# A minibinder on a Bacteroidales PIN domain

The surface covered by this binder was largely helical: a patch of aromatic and aliphatic side chains, bordered by glutamates, lysines and a short loop. It belonged to a predicted nucleic acid-binding protein from Bacteroidales that contains a PIN domain. All structures and binding outcomes here came from computation, and none was measured.

Target sequence: MNVFLDTNVVIDFMGEREGFFKEASTIFSMIEEGKIQASVSSLTVINCAYILKKAFNSDIMLEKVDALCPLLDVLPITKQQLKEAVRLRPYDYEDAVQYLSALPYNPDVIITRDKKGFNDFDILVMTPVEFVNKAKE

Starting binder, 94 residues: SRLREAVREALERLLGGRTKDEKYIKAIDLAVKHVEELSKKSKEEFREEFRRLAEEEGIDEEAAISVLFWAVKLLFTKGGQAALRRVEARLRAQ

Predicted starting complex, target first:
């Protein structure tokens, strides 16, 4: 199974976000064990680094980011994708860019805490809770 | 031992938002207690044994998952092992 992770899911795990950390931790455990393959946009890694530096410090941020790249497929963002995201007039521009960066890799599902930014696209969208509950079945 | 001290410090750094949470303290303590024995096993054996020990001792599931993730990174990846060596060197210099 190939999943695409929205920025918020990665930050929930790496930033230890109260109320969201449990399901994010379960998803990252599944990735680390090779039970699922996961991808993120390159934008996610940069945003995660910014947040982690503020929440912790530069050294801890670098150590956590070092864990991301070997674990995840980090997808490039192209000029063409940025331009196409504008043309879509999306509910959320960043989410549209993430979707377009993921599209060539044909993920089975996008995992996000907030489906609004992805609901208009032709792809399966789940919250972390929904995904973890489905995986237990 | 020097390995136990290094692993404790590294886990506490990586889980810095949780180091005063008793559930995470217990999970980190479990990893540190067994690291010398378990680090000589395969990654898969490390996971299996850590989970078994955590269940036996009633360690909180979230804390166990999180500590296991970082322990595997520290012990079984080049980047994690390098980070662990930097902690060991700093402890030796004190």
């Amino acid at each position: 199974m190939n999943v695409f992770l929205d920025t918020n899911v990665v930050i929930d795990f790496m930033g230890e976000r109260e109320g969201f950390f449990k399901e994010a931790s379960t998803i990252f455990s599944m990735i680390e064990e090779g039970k699922i393959q996961a991808s993120v946009s390159s934008l996610t890694v940069i945003n995660c680094a910014y947040i982690l530096k503020k929440a912790f410090n530069s050294d801890i941020m670098l150590e956590k980011v070092d864990a991301l790249c070997p674990l995840l497929d980090v997808l490039p963002i192209t000029k063409q994708q940025l331009k196409e995201a504008v043309r879509l007039r999306p509910y959320d521009y960043e989410d549209a860019v993430q979707y377009l960066s993921a599209l060539p890799y044909n993920p089975d599902v996008i995992i996000t805490r907030d489906k609004k930014g992805f609901n208009d696209f032709d792809i399966l969208v789940m919250t972390p809770v929904e995904f973890v509950n489905k995986a237990k079945e | 031992s020097r390995l136990r001290e290094a692993v404790r410090e590294a886990l506490e750094r990586l889980l810095g938002g949780r180091t005063k949470d008793e559930k995470y303290i217990k999970a980190i303590d479990l990893a540190v207690k067994h690291v010398e024995e378990l680090s000589k096993k395969s990654k898969e054996e490390f996971r299996e044994e850590f989970r078994r020990l955590a269940e036996e001792e009633g360690i909180d599931e979230e804390a166990a998952i999180s500590v296991l993730f970082w322990a595997v990174k520290l012990l079984f990846t080049k980047g994690g092992q390098a980070a662990l060596r930097r902690v060991e060197a700093r402890l030796r210099a004190q």

The binder's fourth helix lay across the patch, with Phe69 and Trp70 near target Phe13. The loop after its first helix ran beside target Glu16, and its third helix faced target Glu32 and Glu33. Each round mutated the reference, the best design so far, which was replaced only when a variant outranked it.

## Round 1: R47E, E62Y and S66N

Binder Arg47 formed a salt bridge with target Glu32, binder Glu62 rested on target Lys22, and binder Ser66 touched target Phe21 and hydrogen-bonded to Ser25. The R47E, E62Y and S66N variant behaved in the model as a severely compromised binder. No reliable pose emerged. Placing an acid beside target Glu32 and Glu33 was a plausible cause, though not an isolated one.

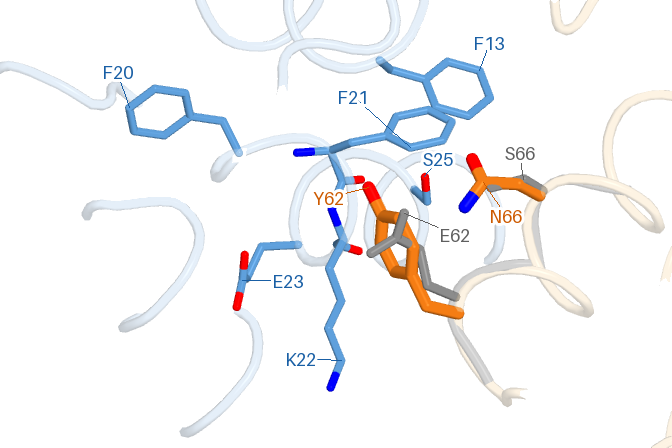
S66N and E62Y laid onto the earlier pose near target Phe21, Lys22 and Ser25, with old side chains gray, new ones orange and target residues blue. Each close-up shows one of several predicted models, with close polar atoms joined by dashes; a bond that most other predictions lack is treated as absent in the text.

## Round 2: G16A

Binder Gly16, in the loop, only grazed target Glu16 and Phe56. For G16A, the model expected binding to rise sharply, and the variant became the reference. Ala16 packed against target Phe56 and made a backbone hydrogen bond to target Glu16, although binder Ser66 lost its bond to target Ser25. The methyl group probably both covered the aromatic ring and restrained a flexible loop.

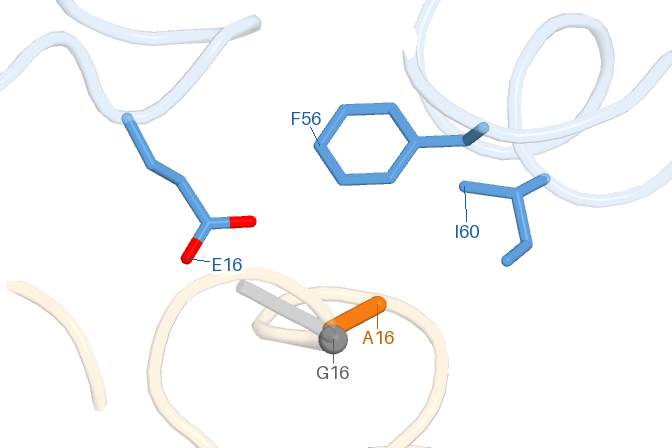
G16A beside target Glu16, Phe56 and Ile60.

## Round 3: L14F

Binder Leu14 lay against target Glu63 and hydrogen-bonded through its backbone to Lys64. The L14F variant's predicted grip was looser than before. Phe14 kept both interactions and added packing on target Lys64, so the contacts did not explain the decline.

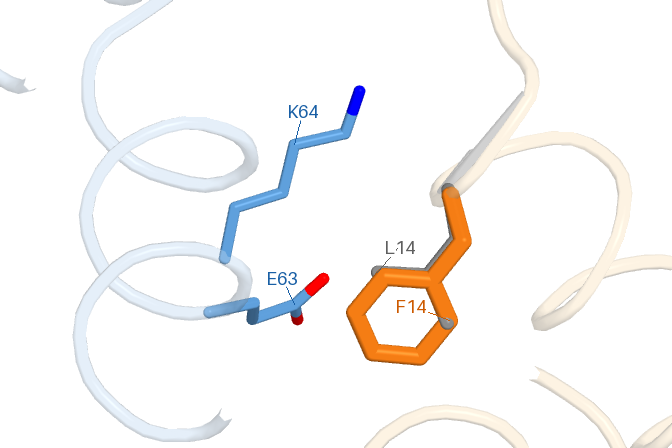
L14F beside target Glu63 and Lys64.

## Round 4: R18F and V72T

Binder Arg18 hydrogen-bonded to target Glu16, paired with Glu18 and leaned on Phe21, while binder Val72 touched target Glu32. Per the model, binding after R18F and V72T moved steeply downward, leaving no dependable pose. Phenylalanine offered no polar group to the acidic loop, and threonine is less suited to a helix than most nonpolar residues. Either might have contributed.

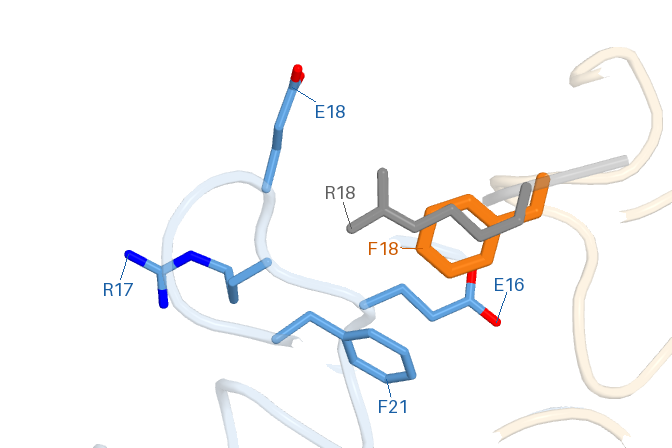
R18F near target Glu16, Glu18 and Phe21.

## Round 5: L15I

Binder Leu15 made only glancing contact with target Glu16 and Phe21. Against the reference, the L15I variant lost on predicted affinity. Ile15 no longer reached target Phe21, and binder Arg13 came away from target Ile60. Branching next to the backbone may have altered the shape of the loop.

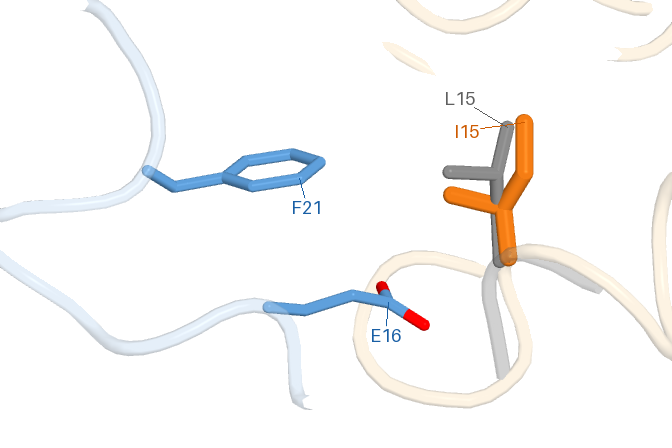
L15I near target Glu16 and Phe21.

## Round 6: R18K and K43L

Binder Arg18 engaged target Glu16, Glu18 and Phe21, whereas binder Lys43 scarcely reached target Glu32. The computed consequence of R18K and K43L was preserved binding, and the reference stayed. Leu43 remained peripheral. Lys18 kept the packing and a backbone hydrogen bond to target Glu16 but gave up the salt bridge to Glu18, suggesting that this ion pair was dispensable.

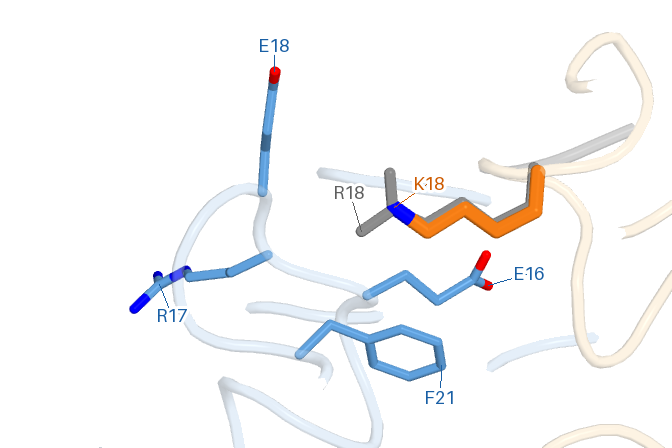
R18K near target Glu16, Glu18 and Phe21.

## Round 7: F69P

Binder Phe69 nestled among target Phe13, Phe28, Glu32 and Leu71. Variant F69P behaved in the prediction as a badly compromised binder, with no credible pose. Proline removed the ring and probably also disturbed the helix, since it cannot donate a backbone hydrogen bond.

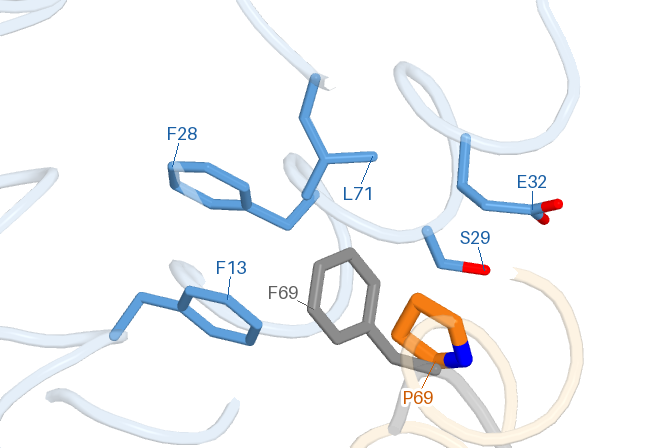
F69P among target Phe13, Phe28, Glu32 and Leu71.

## Round 8: F69E

The same binder ring, seated against target Phe13, Phe28, Glu32 and Leu71, was exchanged for glutamate. For F69E, the model expected binding to fall heavily, and again it settled on no pose. Glutamate is comfortable in helices, so the two substitutions together pointed to a need for the hydrophobic ring itself. A buried charge beside target Glu32 probably added to the cost.

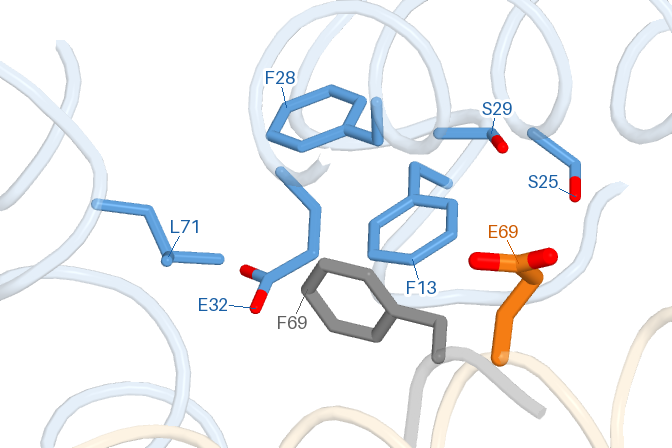
F69E among target Phe13, Phe28, Glu32 and Leu71.

## Round 9: I65E and K73V

Binder Ile65 rested on target Ser25, and binder Lys73 on target Ala67. The modelled grip of the I65E and K73V variant was far looser than before. Glu65 sat near the like charge of target Glu33, Val73 made only faint contacts, and binder Trp70 lost touch with target Lys64. New salt bridges elsewhere apparently could not offset the repulsion and lost packing.

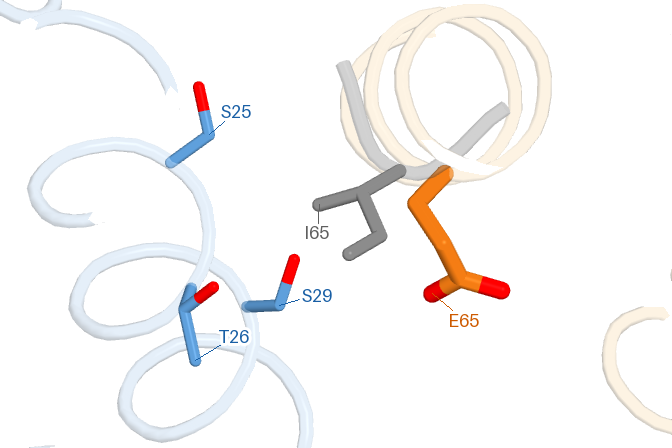
I65E near target Ser25, Thr26 and Ser29.

## Round 10: I65N, S66K and W70V

Binder Ile65 and Ser66 touched target Ser25 and Phe21, respectively, and binder Trp70 spanned target Phe13, Met14, Lys64 and Ala67. Per the model, binding after I65N, S66K and W70V moved far downward. The binder took a different pose, with the mutated residues near target Asn133 and Lys134. Loss of the broad indole surface was a likely cause, though its share could not be separated.

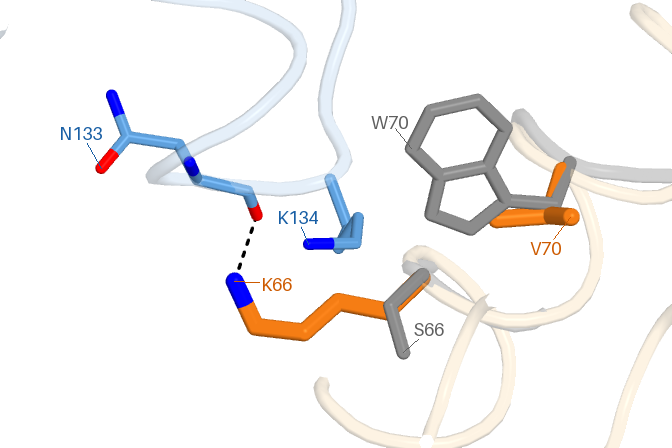
W70V and S66K near target Asn133 and Lys134, with the old binder laid onto the new pose.

## Round 11: A16G and R47K

Binder Ala16 touched target Phe56, and binder Arg47 paired with target Glu32 while resting on Glu33. Against the reference, the A16G and R47K variant lost heavily on predicted affinity. Lys47 kept the salt bridge but left target Glu33. Gly16 kept its backbone hydrogen bond but left target Phe56, which, alongside round 2, suggested that the methyl group mattered.

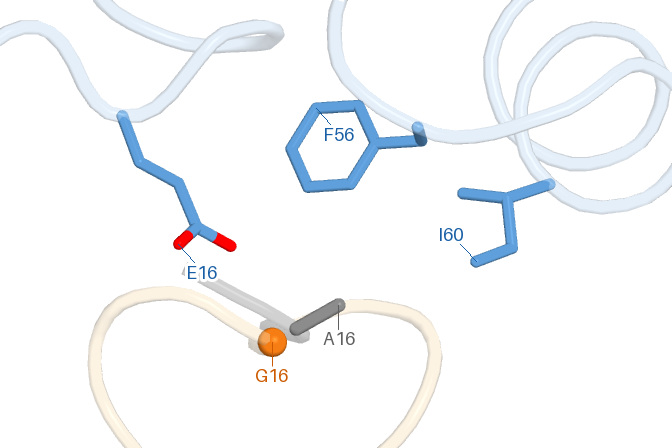
A16G beside target Glu16, Phe56 and Ile60.

## Round 12: R18F, E62Q and G79E

Binder Arg18 bonded to target Glu16 and Glu18, binder Glu62 touched target Phe21 and Lys22, and binder Gly79 lay just within reach of target Asp66. The predicted consequence of R18F, E62Q and G79E was greatly weakened binding. Phe18 still packed on target Glu16 and Phe21 but made no hydrogen bonds, and Gln62 retained only target Lys22. Glu79 pressed on target Asp66 and Pro70, bringing two acids together. Any of these changes could have been costly.

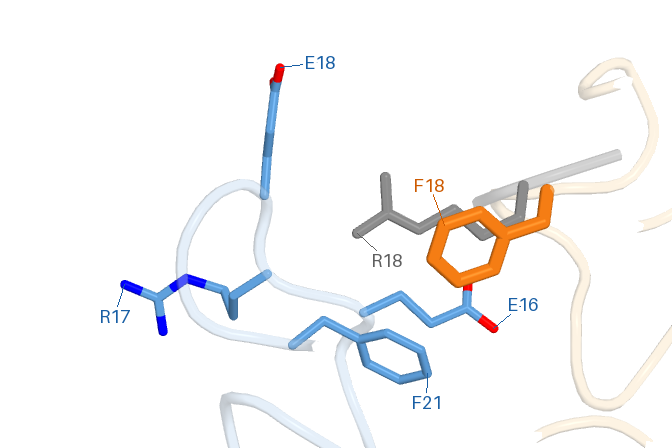
R18F beside target Glu16, Glu18 and Phe21.

## Round 13: L15A

Binder Leu15, which brushed target Glu16 and Phe21, was shortened to alanine. Variant L15A behaved in the model as a much compromised binder. Ala15 fell short of target Phe21, binder Ala16 lost its hydrogen bond to target Glu16, and binder Leu14 slipped off target Glu63. As with L15I, the effects spread to neighbors, implying that leucine helped position the loop.

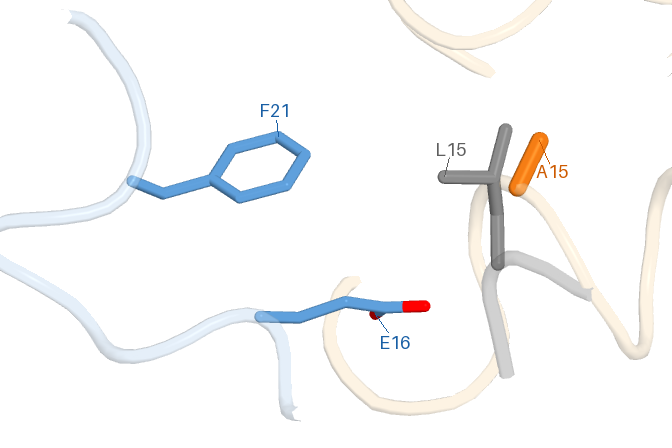
L15A near target Glu16 and Phe21.

## Round 14: L14N, R47Y and E62Q

Binder Leu14 lay on target Glu63, binder Arg47 paired with target Glu32, and binder Glu62 touched target Phe21 and Lys22. For L14N, R47Y and E62Q, the model expected binding to fall steeply. Asn14 kept only its backbone bond to target Lys64, Tyr47 replaced the salt bridge with a hydrogen bond, and Gln62 exchanged target Phe21 for a hydrogen bond to Ser25. The new polar contacts seemed poor compensation for the packing and charge lost.

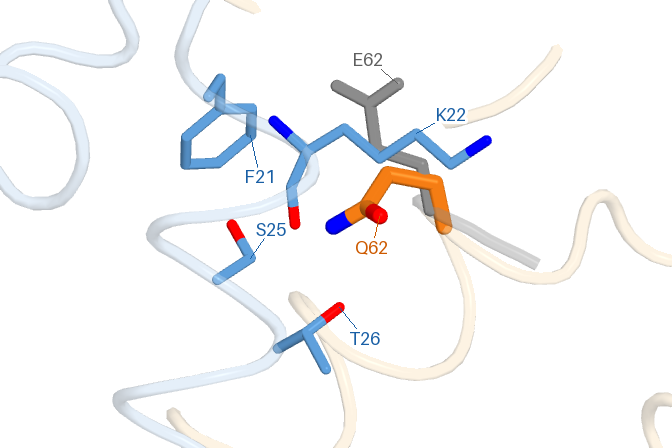
E62Q near target Phe21, Lys22 and Ser25.

## Round 15: R18H and V72I

Binder Arg18 contacted target Glu16, Glu18 and Phe21, and binder Val72 rested on target Glu32. The R18H and V72I variant's computed grip was tighter than before, and it became the reference. His18 hydrogen-bonded to target Glu16 and packed on Phe21, without the Glu18 salt bridge. Ile72 stayed on target Glu32, which gained a salt bridge from binder Lys43. Histidine's polar ring may have suited this mixed acidic and aromatic site, but isoleucine's extra bulk could equally have helped.

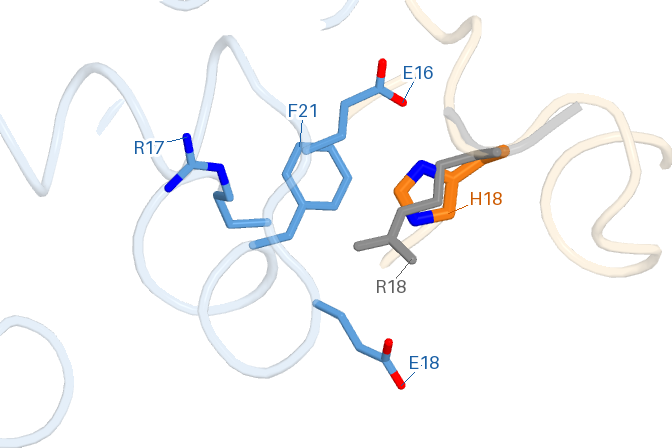
R18H near target Glu16, Glu18 and Phe21.

## Round 16: L15D and G17K

Binder Leu15 skimmed target Glu16 and Phe21, and binder Gly17 made a backbone hydrogen bond to target Glu16. Per the model, binding after L15D and G17K moved sharply downward. Lys17 added a hydrogen bond to the backbone of target Gly15 and packing on Glu16 and Phe56, but Asp15 placed a negative charge near target Glu16. Given the earlier results at position 15, aspartate was the likelier culprit.

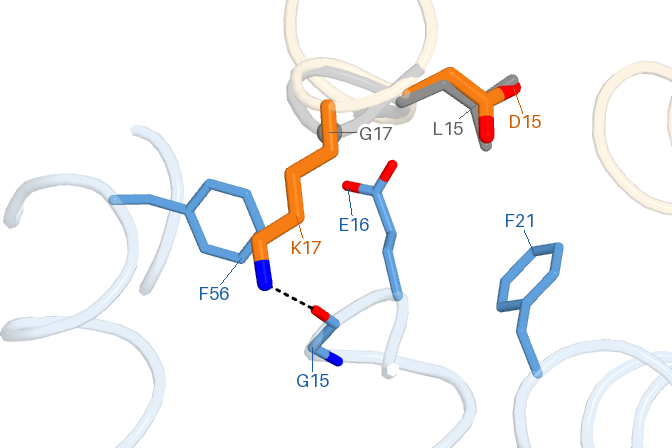
G17K and L15D near target Gly15, Glu16, Phe21 and Phe56.

## Round 17: E62R, S66E and R86K

Binder Glu62 touched target Lys22, binder Ser66 touched target Phe21, and binder Arg86 paired with target Glu63. Against the reference, the E62R, S66E and R86K variant lost by a wide margin on predicted affinity, and no trustworthy pose was found. Arginine may have repelled target Lys22, and glutamate may have crowded Phe21, but neither was tested alone.

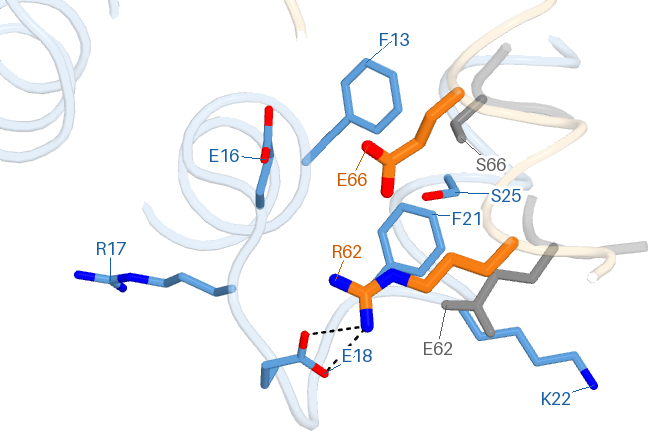
S66E and E62R near target Phe21, Lys22 and Ser25.

## Round 18: R13N, A16I and G17R

Binder Arg13 lay on target Ile60, binder Ala16 touched target Phe56, and the backbones of binder Ala16 and Gly17 bonded to target Glu16. The modelled consequence of R13N, A16I and G17R was strengthened binding, and this variant became the reference. Asn13 largely withdrew, while Ile16 covered both target Phe56 and Ile60. Arg17 made the same contacts that lysine had, with target Gly15, Glu16 and Phe56, and binder Leu15 settled onto target Phe21. Fuller packing by the loop was a plausible explanation, though no single mutation could be credited.

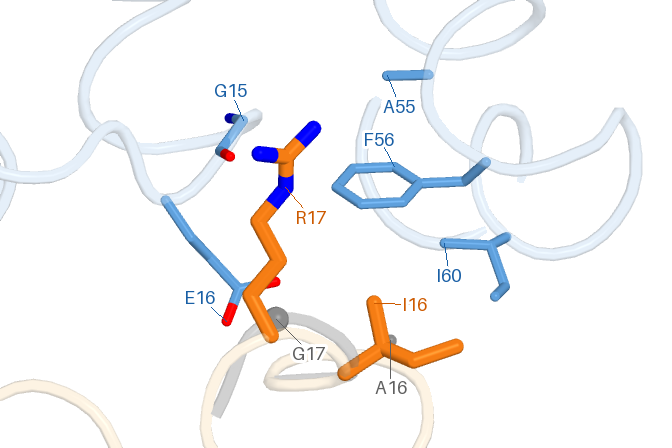
A16I and G17R near target Gly15, Glu16, Phe56 and Ile60.

## The resulting design

The best design came from round 18 and carried R13N, G16I (by way of alanine), G17R, R18H and V72I. It was predicted to bind far better than the start, with a confidently modelled interface.

Final sequence: SRLREAVREALENLLIRHTKDEKYIKAIDLAVKHVEELSKKSKEEFREEFRRLAEEEGIDEEAAISVLFWAIKLLFTKGGQAALRRVEARLRAQ

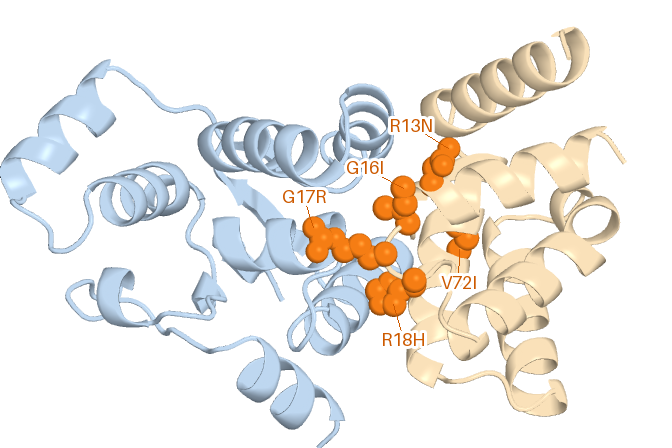
The whole final complex, with the target pale blue, the binder pale orange and side chains that differ from the start as orange spheres.

## What the target wanted from a binder

The predictions favored large aromatic residues at the center: binder Phe69 against target Phe13, Phe28 and Leu71, and, on less direct evidence, binder Trp70 against target Phe13 and Met14. Nearby, the best design kept a small Ser66 and nonpolar Ile65 and Ile72.

In and beside the binder's loop, they favored leucine at 14 and 15 and a nonpolar side chain at 16 to cover target Phe56, with backbone hydrogen bonds to target Glu16. Arginine at 17 and histidine at 18 fitted this edge, although each arrived with other mutations. At the rim, basic binder residues 43, 47, 51, 73 and 86 complemented target Glu32, Glu33, Glu63 and Asp66.

The predictions disfavored glycine at binder position 16, proline or glutamate at 69, and every replacement tried for Leu15. Variants with phenylalanine at 18, or with a new acid near the target's own carboxylates, as at 15, 47, 65 and 79, also fared poorly, though those mutations were never tested alone.